# Substitutions in a minibinder against ribosomal protein uL23

The target is large ribosomal subunit protein uL23.

Target sequence: MEARDILRKPIVTEKTMALLEDNKYSFLVDIKANKSEIKKAVEQIFKVKVEKVNTLIVKGKPKRVRNSVGRTSDVKKAIVKLREGDKIELFEGI

Starting binder sequence: SEEERELRRLYRRMLRRLERLEKSLVRLRKNGDEDDPEARRRIEFLEDRVRQYKRYLKKLMERMEEARKRQ

Computed backbone of the complex, before any changes:
Amino acid sequence: MEARDILRKPIVTEKTMALLEDNKYSFLVDIKANKSEIKKAVEQIFKVKVEKVNTLIVKGKPKRVRNSVGRTSDVKKAIVKLREGDKIELFEGI
Amino acid sequence: SEEERELRRLYRRMLRRLERLEKSLVRLRKNGDEDDPEARRRIEFLEDRVRQYKRYLKKLMERMEEARKRQ
């Protein structure tokens, strides 16, 4: 799986902005990607060294559409801690 | 509007965090040994965080303006 197929987009919220103070970056990632694949993808795309990856899956929620019940998709989030001195620019194209 | 008020509250919270970061940066520049590579790295790290917070605040301002125009 290619790095760009693994790493979807940065997650930027009040909470994830606070994590930047700990050199931690949050990303939406492919649900099938494991920690090793995510580490390699981040290192390849951003030219940084990753110290740690934590992942979590956020379960899709039930939703009602007319006479049926569906679910939103499950998503996987990754929190990636970088080596001291490395950084990622989050706001390209602002 | 409710959306604009929520964004304004978020903006104020993030602005307070930026102000704390800027105060830390001032202290670090005053107290740091300019010839110490570790001190320089800490300053550069904090400068980058300040820059990213400022960009986030700019994005929040844009969202507040958009919410205001929808009214």

All structures and binding effects here are computed estimates, and confirming them would take experiments.

## 1. p.Leu10Trp, p.Arg17Tyr, p.Lys58Asp

In the binder's first helix, Leu10 rests against target Glu14 and Arg17 grazes target Ala18. In its second, Lys58 brushes target Ile94. Predicted affinity shows a large loss, so the starting design remains the incumbent. No reliable binding pose emerges. Two bulky rings and a charge reversal arrive together, and their effects cannot be separated.

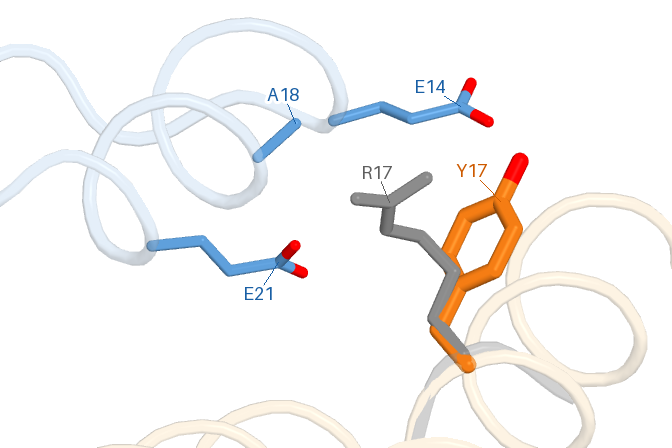
Binder p.Arg17Tyr, overlaid on the earlier pose near target Glu14, Ala18 and Glu21, with the old side chain gray, the new one orange and target residues blue. Only one of the repeated predictions is pictured each time, with dashes for its possible hydrogen bonds; some don't hold up in repeat predictions, and the text doesn't count them.

## 2. p.Arg55Lys

Binder Arg55, in the second helix, forms a salt bridge with target Glu89 and lies against target Phe91. The substitution probably leaves the binder holding the target much more tightly, and this design becomes the incumbent. Lysine keeps both contacts, adds a hydrogen bond to the backbone of target Phe91 and reaches target Ile94. Its slimmer, flexible tip may fit this loop better while supplying the same charge.

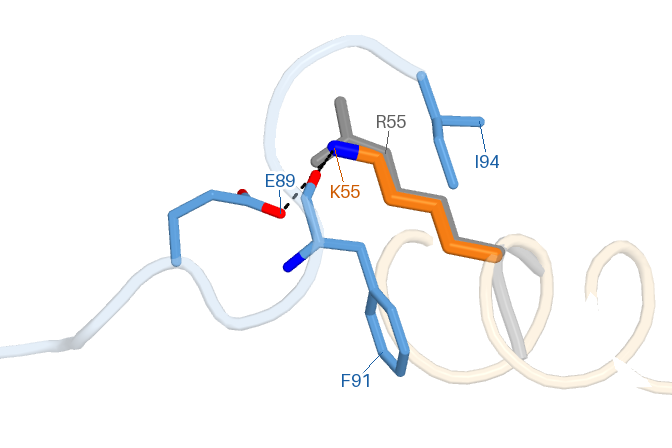
Binder p.Arg55Lys with target Glu89, Phe91 and Ile94.

## 3. p.Leu10Ala, p.Leu21Arg, p.Tyr53Phe

Binder Leu10 and Leu21 lean on target Glu14 and Glu21 respectively. Binder Tyr53 sits against target Met17 and hydrogen-bonds to its backbone and to target Glu21. The bottom line is poorer predicted binding, and the incumbent stays. Binder Ala10 hardly reaches its partner, Arg21 gains a salt bridge, Phe53 keeps only its packing, and Tyr56 picks up target Glu14. The lost contacts may outweigh the new ones.

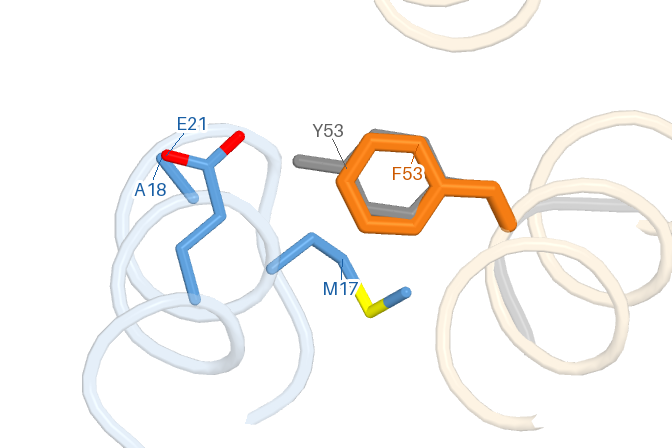
Binder p.Tyr53Phe with target Met17, Ala18 and Glu21.

## 4. p.Arg17Lys, p.Arg51Gln, p.Lys58Leu

In the incumbent, binder Arg17 pairs with target Glu21, Arg51 sits near the likewise positive target Lys87, and Lys58 contacts target Ile94. Relative to the incumbent, this set is likely to be very detrimental to binding and is dropped. The model finds no convincing pose. Removing two positive charges might weaken attraction to this glutamate-rich surface, though no substitution is isolated.

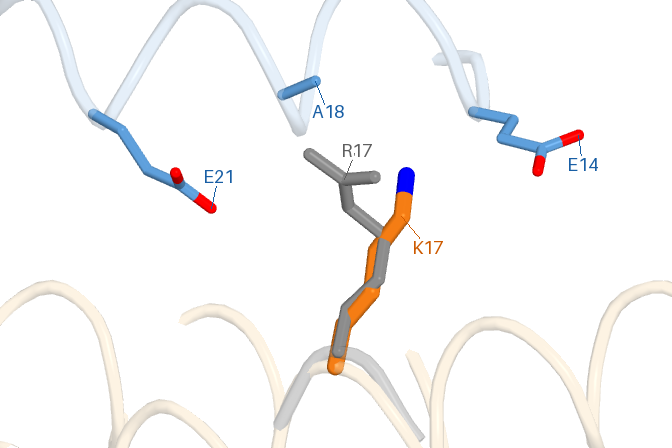
Binder p.Arg17Lys, overlaid on the earlier pose near target Glu14, Ala18 and Glu21.

## 5. p.Gln52Phe

Binder Gln52, in the second helix, hydrogen-bonds to the backbone of target Ile88 and Leu90. The substitution is worth a look because it severely impairs predicted binding, leaving the incumbent in place. No dependable pose remains. An amide can both donate and accept hydrogen bonds, whereas a phenyl ring probably crowds the loop and leaves its backbone without partners.

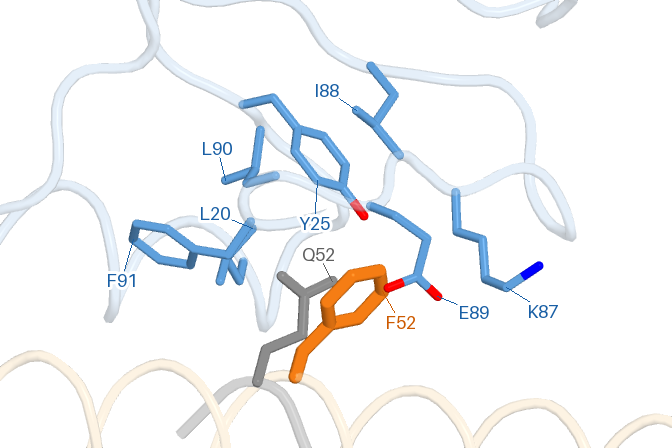
Binder p.Gln52Phe with target residues including Ile88, Leu90 and Phe91.

## 6. p.Leu21Arg

Binder Leu21, in the first helix, lies against target Glu21. Predicted affinity registers a loss, and the incumbent holds. Arginine adds a salt bridge to that glutamate, but binder Tyr53 loses its hydrogen bond to it, and binder Arg17 gains a bridge to target Glu14. The new charge may mostly reshuffle partners around an acid that already has them.

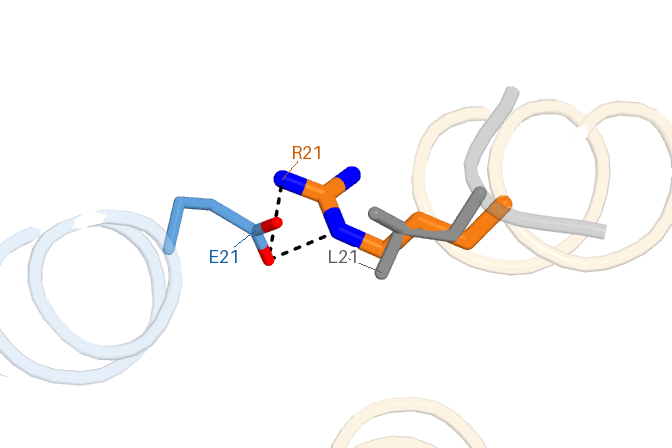
Binder p.Leu21Arg with target Glu21.

## 7. p.Glu19Gln, p.Tyr53Phe, p.Glu62Arg

Binder Glu19 and Glu62 make no lasting target contact, while Tyr53 packs against target Met17 and bonds to its backbone and to target Glu21. Together the substitutions probably tighten binding, and all three pass into the new incumbent.

Binder Phe53 keeps the packing without the hydrogen bonds, Gln19 stays clear, Arg62 skims target Ile94, and Lys59 loosens from target Phe91. These contacts do not explain the gain. A more positive binder may suit the acidic site, but no single substitution can be credited.

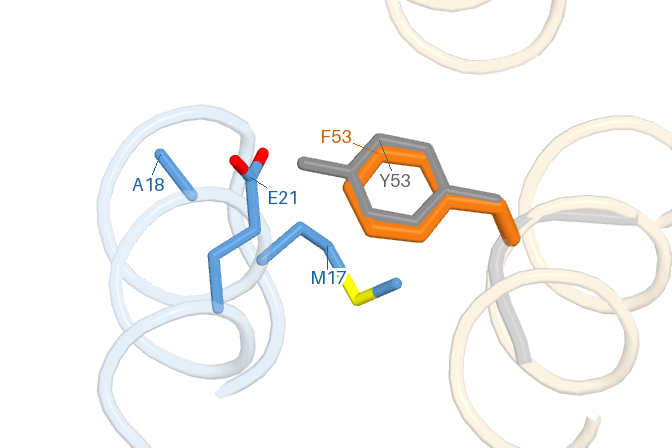
Binder p.Tyr53Phe with target Met17, Ala18 and Glu21.

## 8. p.Leu21Arg, p.Asp48Asn, p.Lys59Gln

Binder Leu21 touches target Glu21, Asp48 rests on target Lys87 near the like-charged target Glu89, and Lys59 grazes target Phe91. The upshot is far poorer predicted binding, so none is kept. Binder Arg21 bridges to target Glu21, Asn48 hydrogen-bonds to target Glu89, Gln59 settles on target Phe91, and Phe45 gains target Gly85 and Lys87. These favorable-looking contacts leave the loss unexplained.

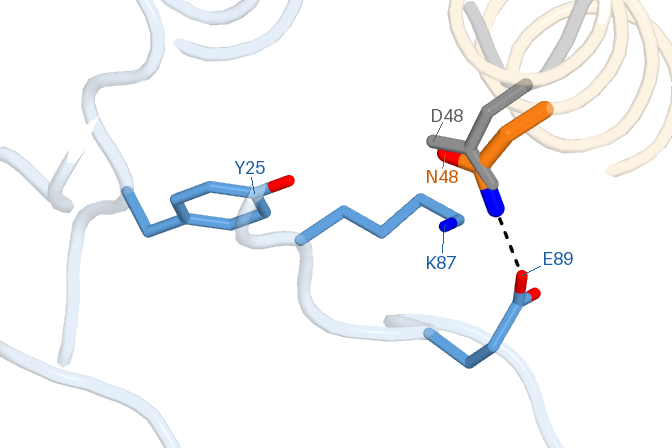
Binder p.Asp48Asn with target Tyr25, Lys87 and Glu89.

## 9. p.Phe45His

Binder Phe45, in the second helix, covers target Glu21 and Asn23. Against the incumbent, histidine is likely to be strongly detrimental to binding and is not adopted. It trades that packing for a hydrogen bond to the backbone of target Gly85, while binder Arg49 loses its bond to target Tyr25. With these neighbors, the smaller, polar ring seems to settle in a less useful place.

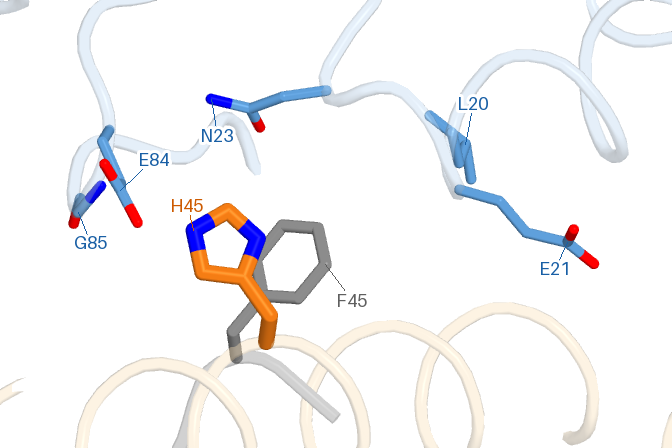
Binder p.Phe45His with target Leu20, Glu21, Asn23, Glu84 and Gly85.

## 10. p.Asp48Asn, p.Arg49Val, p.Lys59Gln

Binder Asp48 contacts target Lys87, and Lys59 just reaches target Phe91. Binder Arg49 lies along target Leu20 and hydrogen-bonds to its backbone and to target Asn23 and Tyr25. This set is notable for sharply impairing predicted binding, and the incumbent stands.

The binder docks differently, with Asn48 on target Pro10, Val49 on target Pro10, Val12 and Phe91, and Gln59 free. Without arginine's directional bonds, it may drift toward another hydrophobic patch.

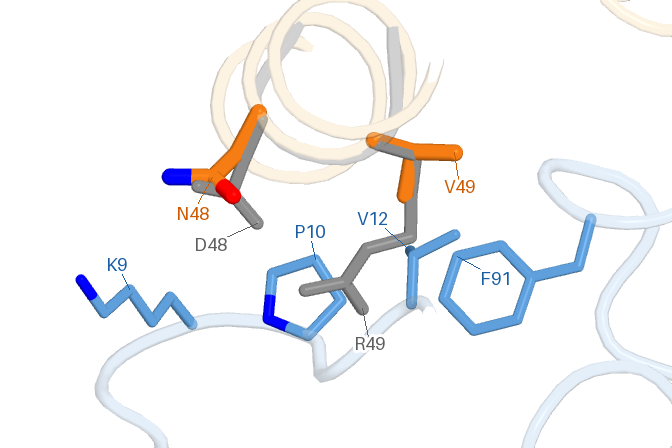
Binder p.Arg49Val and p.Asp48Asn near target Pro10, Val12 and Phe91, with the old binder overlaid on the new pose.

## 11. p.Arg17Tyr, p.Phe45Ile, p.Lys58Arg

Binder Arg17 forms a salt bridge with target Glu21, Phe45 covers target Glu21 and Asn23, and Lys58 meets target Ile94. Predicted affinity takes a large loss, and the incumbent is retained. No trustworthy pose is found. Giving up a charge and a flat ring beside the same glutamate could be responsible, although the third change may contribute.

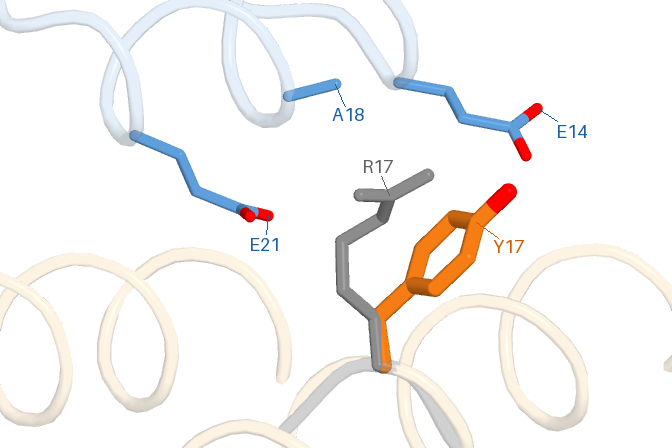
Binder p.Arg17Tyr, overlaid on the earlier pose near target Glu14, Ala18 and Glu21.

## 12. p.Asp48Asn

Binder Asp48, in the second helix, lies against target Lys87 and close to the negative target Glu89. Asparagine probably leaves the binder holding the target much less tightly, so the incumbent stays. It keeps the packing and hydrogen-bonds to target Glu89, while binder Arg51 no longer crowds target Lys87. The contacts do not account for the loss. Aspartate might help balance the adjacent binder Arg49 and Arg51.

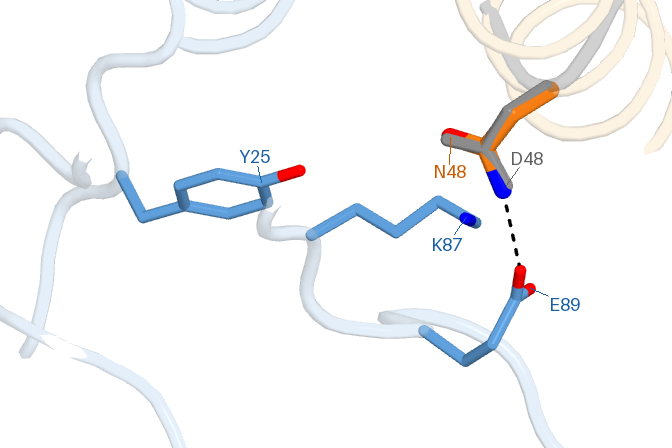
Binder p.Asp48Asn with target Tyr25, Lys87 and Glu89.

## 13. p.Leu10Ala

Binder Leu10, in the first helix, rests on target Glu14. The net result is much poorer predicted binding, and the substitution is discarded. The binder has no well-defined pose. Leucine's bulk may steady this end of the interface, though alanine does allow a pose in design 3, so context appears to matter.

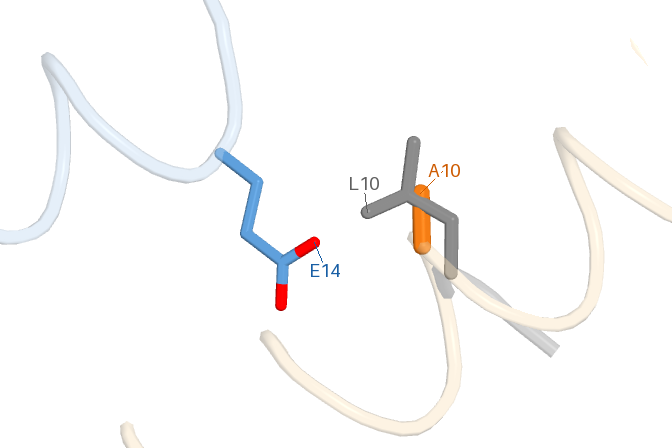
Binder p.Leu10Ala, overlaid on the earlier pose near target Glu14.

## 14. p.Leu21Phe

Binder Leu21 sits against target Glu21. Compared with the incumbent, phenylalanine is likely to harm binding greatly and is not carried forward. The ring still touches the glutamate, but the pose shifts and binder Lys55 loses target Ile94. Since arginine also fares worse here, this position may have little room for anything larger than leucine.

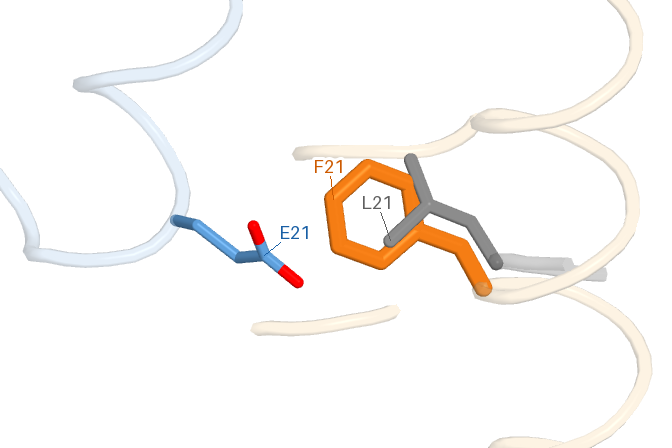
Binder p.Leu21Phe with target Glu21.

## 15. p.Asp48Asn, p.Arg49Val, p.Phe53Tyr

Binder Asp48 touches target Lys87, Arg49 bonds to target Leu20, Asn23 and Tyr25, and Phe53 lies on target Met17. The combination merits attention because it badly impairs predicted binding, and the incumbent holds. In a different pose, binder Asn48 meets target Pro10, Val49 meets target Pro10, Val12 and Phe91, and Tyr53 meets target Val12 and Met17. The resemblance to design 10 suggests that their shared substitutions drive the move.

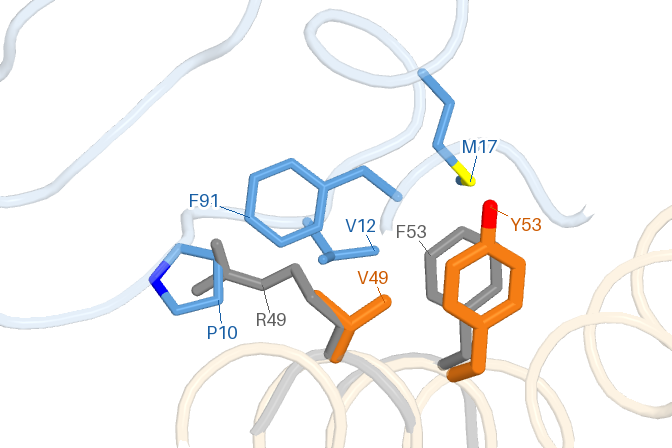
Binder p.Arg49Val and p.Phe53Tyr near target Pro10, Val12, Met17 and Phe91, with the old binder overlaid on the new pose.

## 16. p.Leu21Ala, p.Phe45Trp, p.Gln52Phe

Binder Leu21 and Phe45 both contact target Glu21, and Phe45 also covers target Asn23. Binder Gln52 bonds to the backbone of target Ile88 and Leu90 and touches target Phe91. Predicted affinity falls steeply, so the incumbent remains. No credible pose appears. Given design 5, p.Gln52Phe could suffice, which leaves the other two substitutions hard to judge.

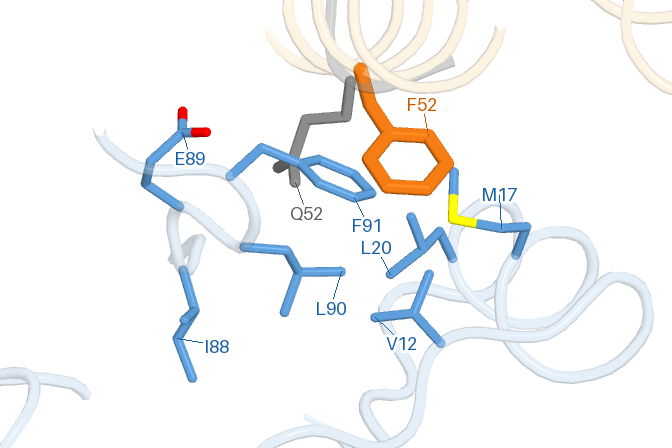
Binder p.Gln52Phe, overlaid on the earlier pose near target residues including Ile88, Leu90 and Phe91.

## 17. p.Phe45Tyr, p.Arg49Ile, p.Tyr56Met

Binder Phe45 covers target Glu21 and Asn23, Arg49 bonds to target Leu20, Asn23 and Tyr25, and Tyr56 nestles against target Val12, Met17 and Phe91. These substitutions probably make binding far weaker and are set aside.

The pose changes. Binder Tyr45 bonds to the backbone of target Leu7 and packs among target residues including Ile45 and Phe46. Binder Ile49 moves to target Pro10, Val12, Leu90 and Phe91, and Met56 touches target Val12, Thr13 and Met17. Again, losing binder Arg49 may free the helix to relocate.

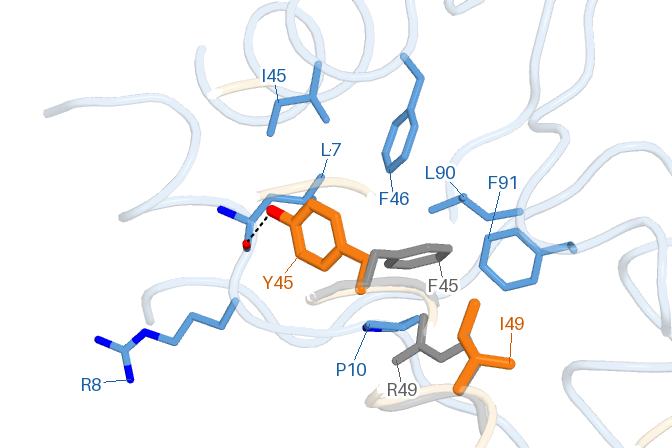
Binder p.Phe45Tyr and p.Arg49Ile near target Leu7, Pro10, Phe46 and Phe91, with the old binder overlaid on the new pose.

## 18. p.Phe45His, p.Asp48Asn, p.Arg49Val

These positions cluster on the binder's second helix. Phe45 covers target Glu21 and Asn23, Asp48 rests on target Lys87, and Arg49 bonds to target Leu20, Asn23 and Tyr25. The bottom line is improved predicted binding, and this design becomes the incumbent.

Binder His45 bonds to the backbone of target Glu21 and touches target Asn23. Binder Asn48 bonds to target Tyr25 while keeping target Lys87, and Val49 packs against target Leu20 and Glu21. Binder Arg41 and Lys59 gain packing against target Glu84 and Phe91 respectively.

Both p.Phe45His and p.Asp48Asn are large predicted losses alone, so the gain appears cooperative. The short valine may make room for histidine and asparagine to take over arginine's polar role.

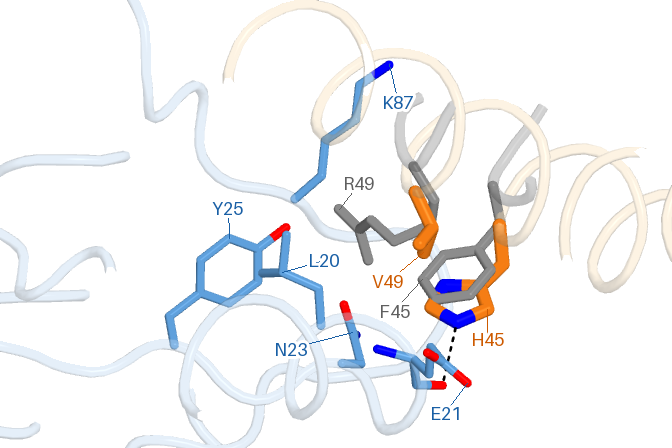
Binder p.Arg49Val and p.Phe45His with target Leu20, Glu21, Asn23, Tyr25 and Lys87.

## What the target wants from a binder

Design 18 is the best overall, with a confidently modelled interface and far better predicted binding than the start. It carries p.Glu19Gln, p.Phe45His, p.Asp48Asn, p.Arg49Val, p.Tyr53Phe, p.Arg55Lys and p.Glu62Arg.

Final binder sequence: SEEERELRRLYRRMLRRLQRLEKSLVRLRKNGDEDDPEARRRIEHLENVVRQFKKYLKKLMRRMEEARKRQ

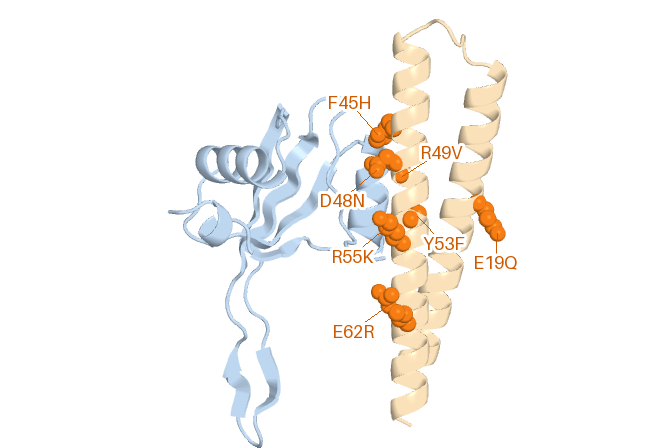
The whole final complex, with the target pale blue, the binder pale orange and side chains that differ from the start as orange spheres.

On the binder's second helix, the predictions favor an amide at Gln52 for the backbone of target Ile88 and Leu90, and lysine at 55 for target Glu89, Phe91 and Ile94. Binder Phe53 and Tyr56 supply aromatic packing around target Met17. Against the target's Leu20 to Tyr25 stretch, the predictions prefer binder His45, Asn48 and Val49 as a set.

On the first helix, they favor medium-sized hydrophobic side chains, with binder Leu10 against target Glu14 and Leu21 against target Glu21. Binder Arg13 and Arg17 pair with those same acids.

The predictions argue against phenylalanine at binder position 52, alanine at 10, arginine or phenylalanine at 21, and installing only part of the set at 45, 48 and 49.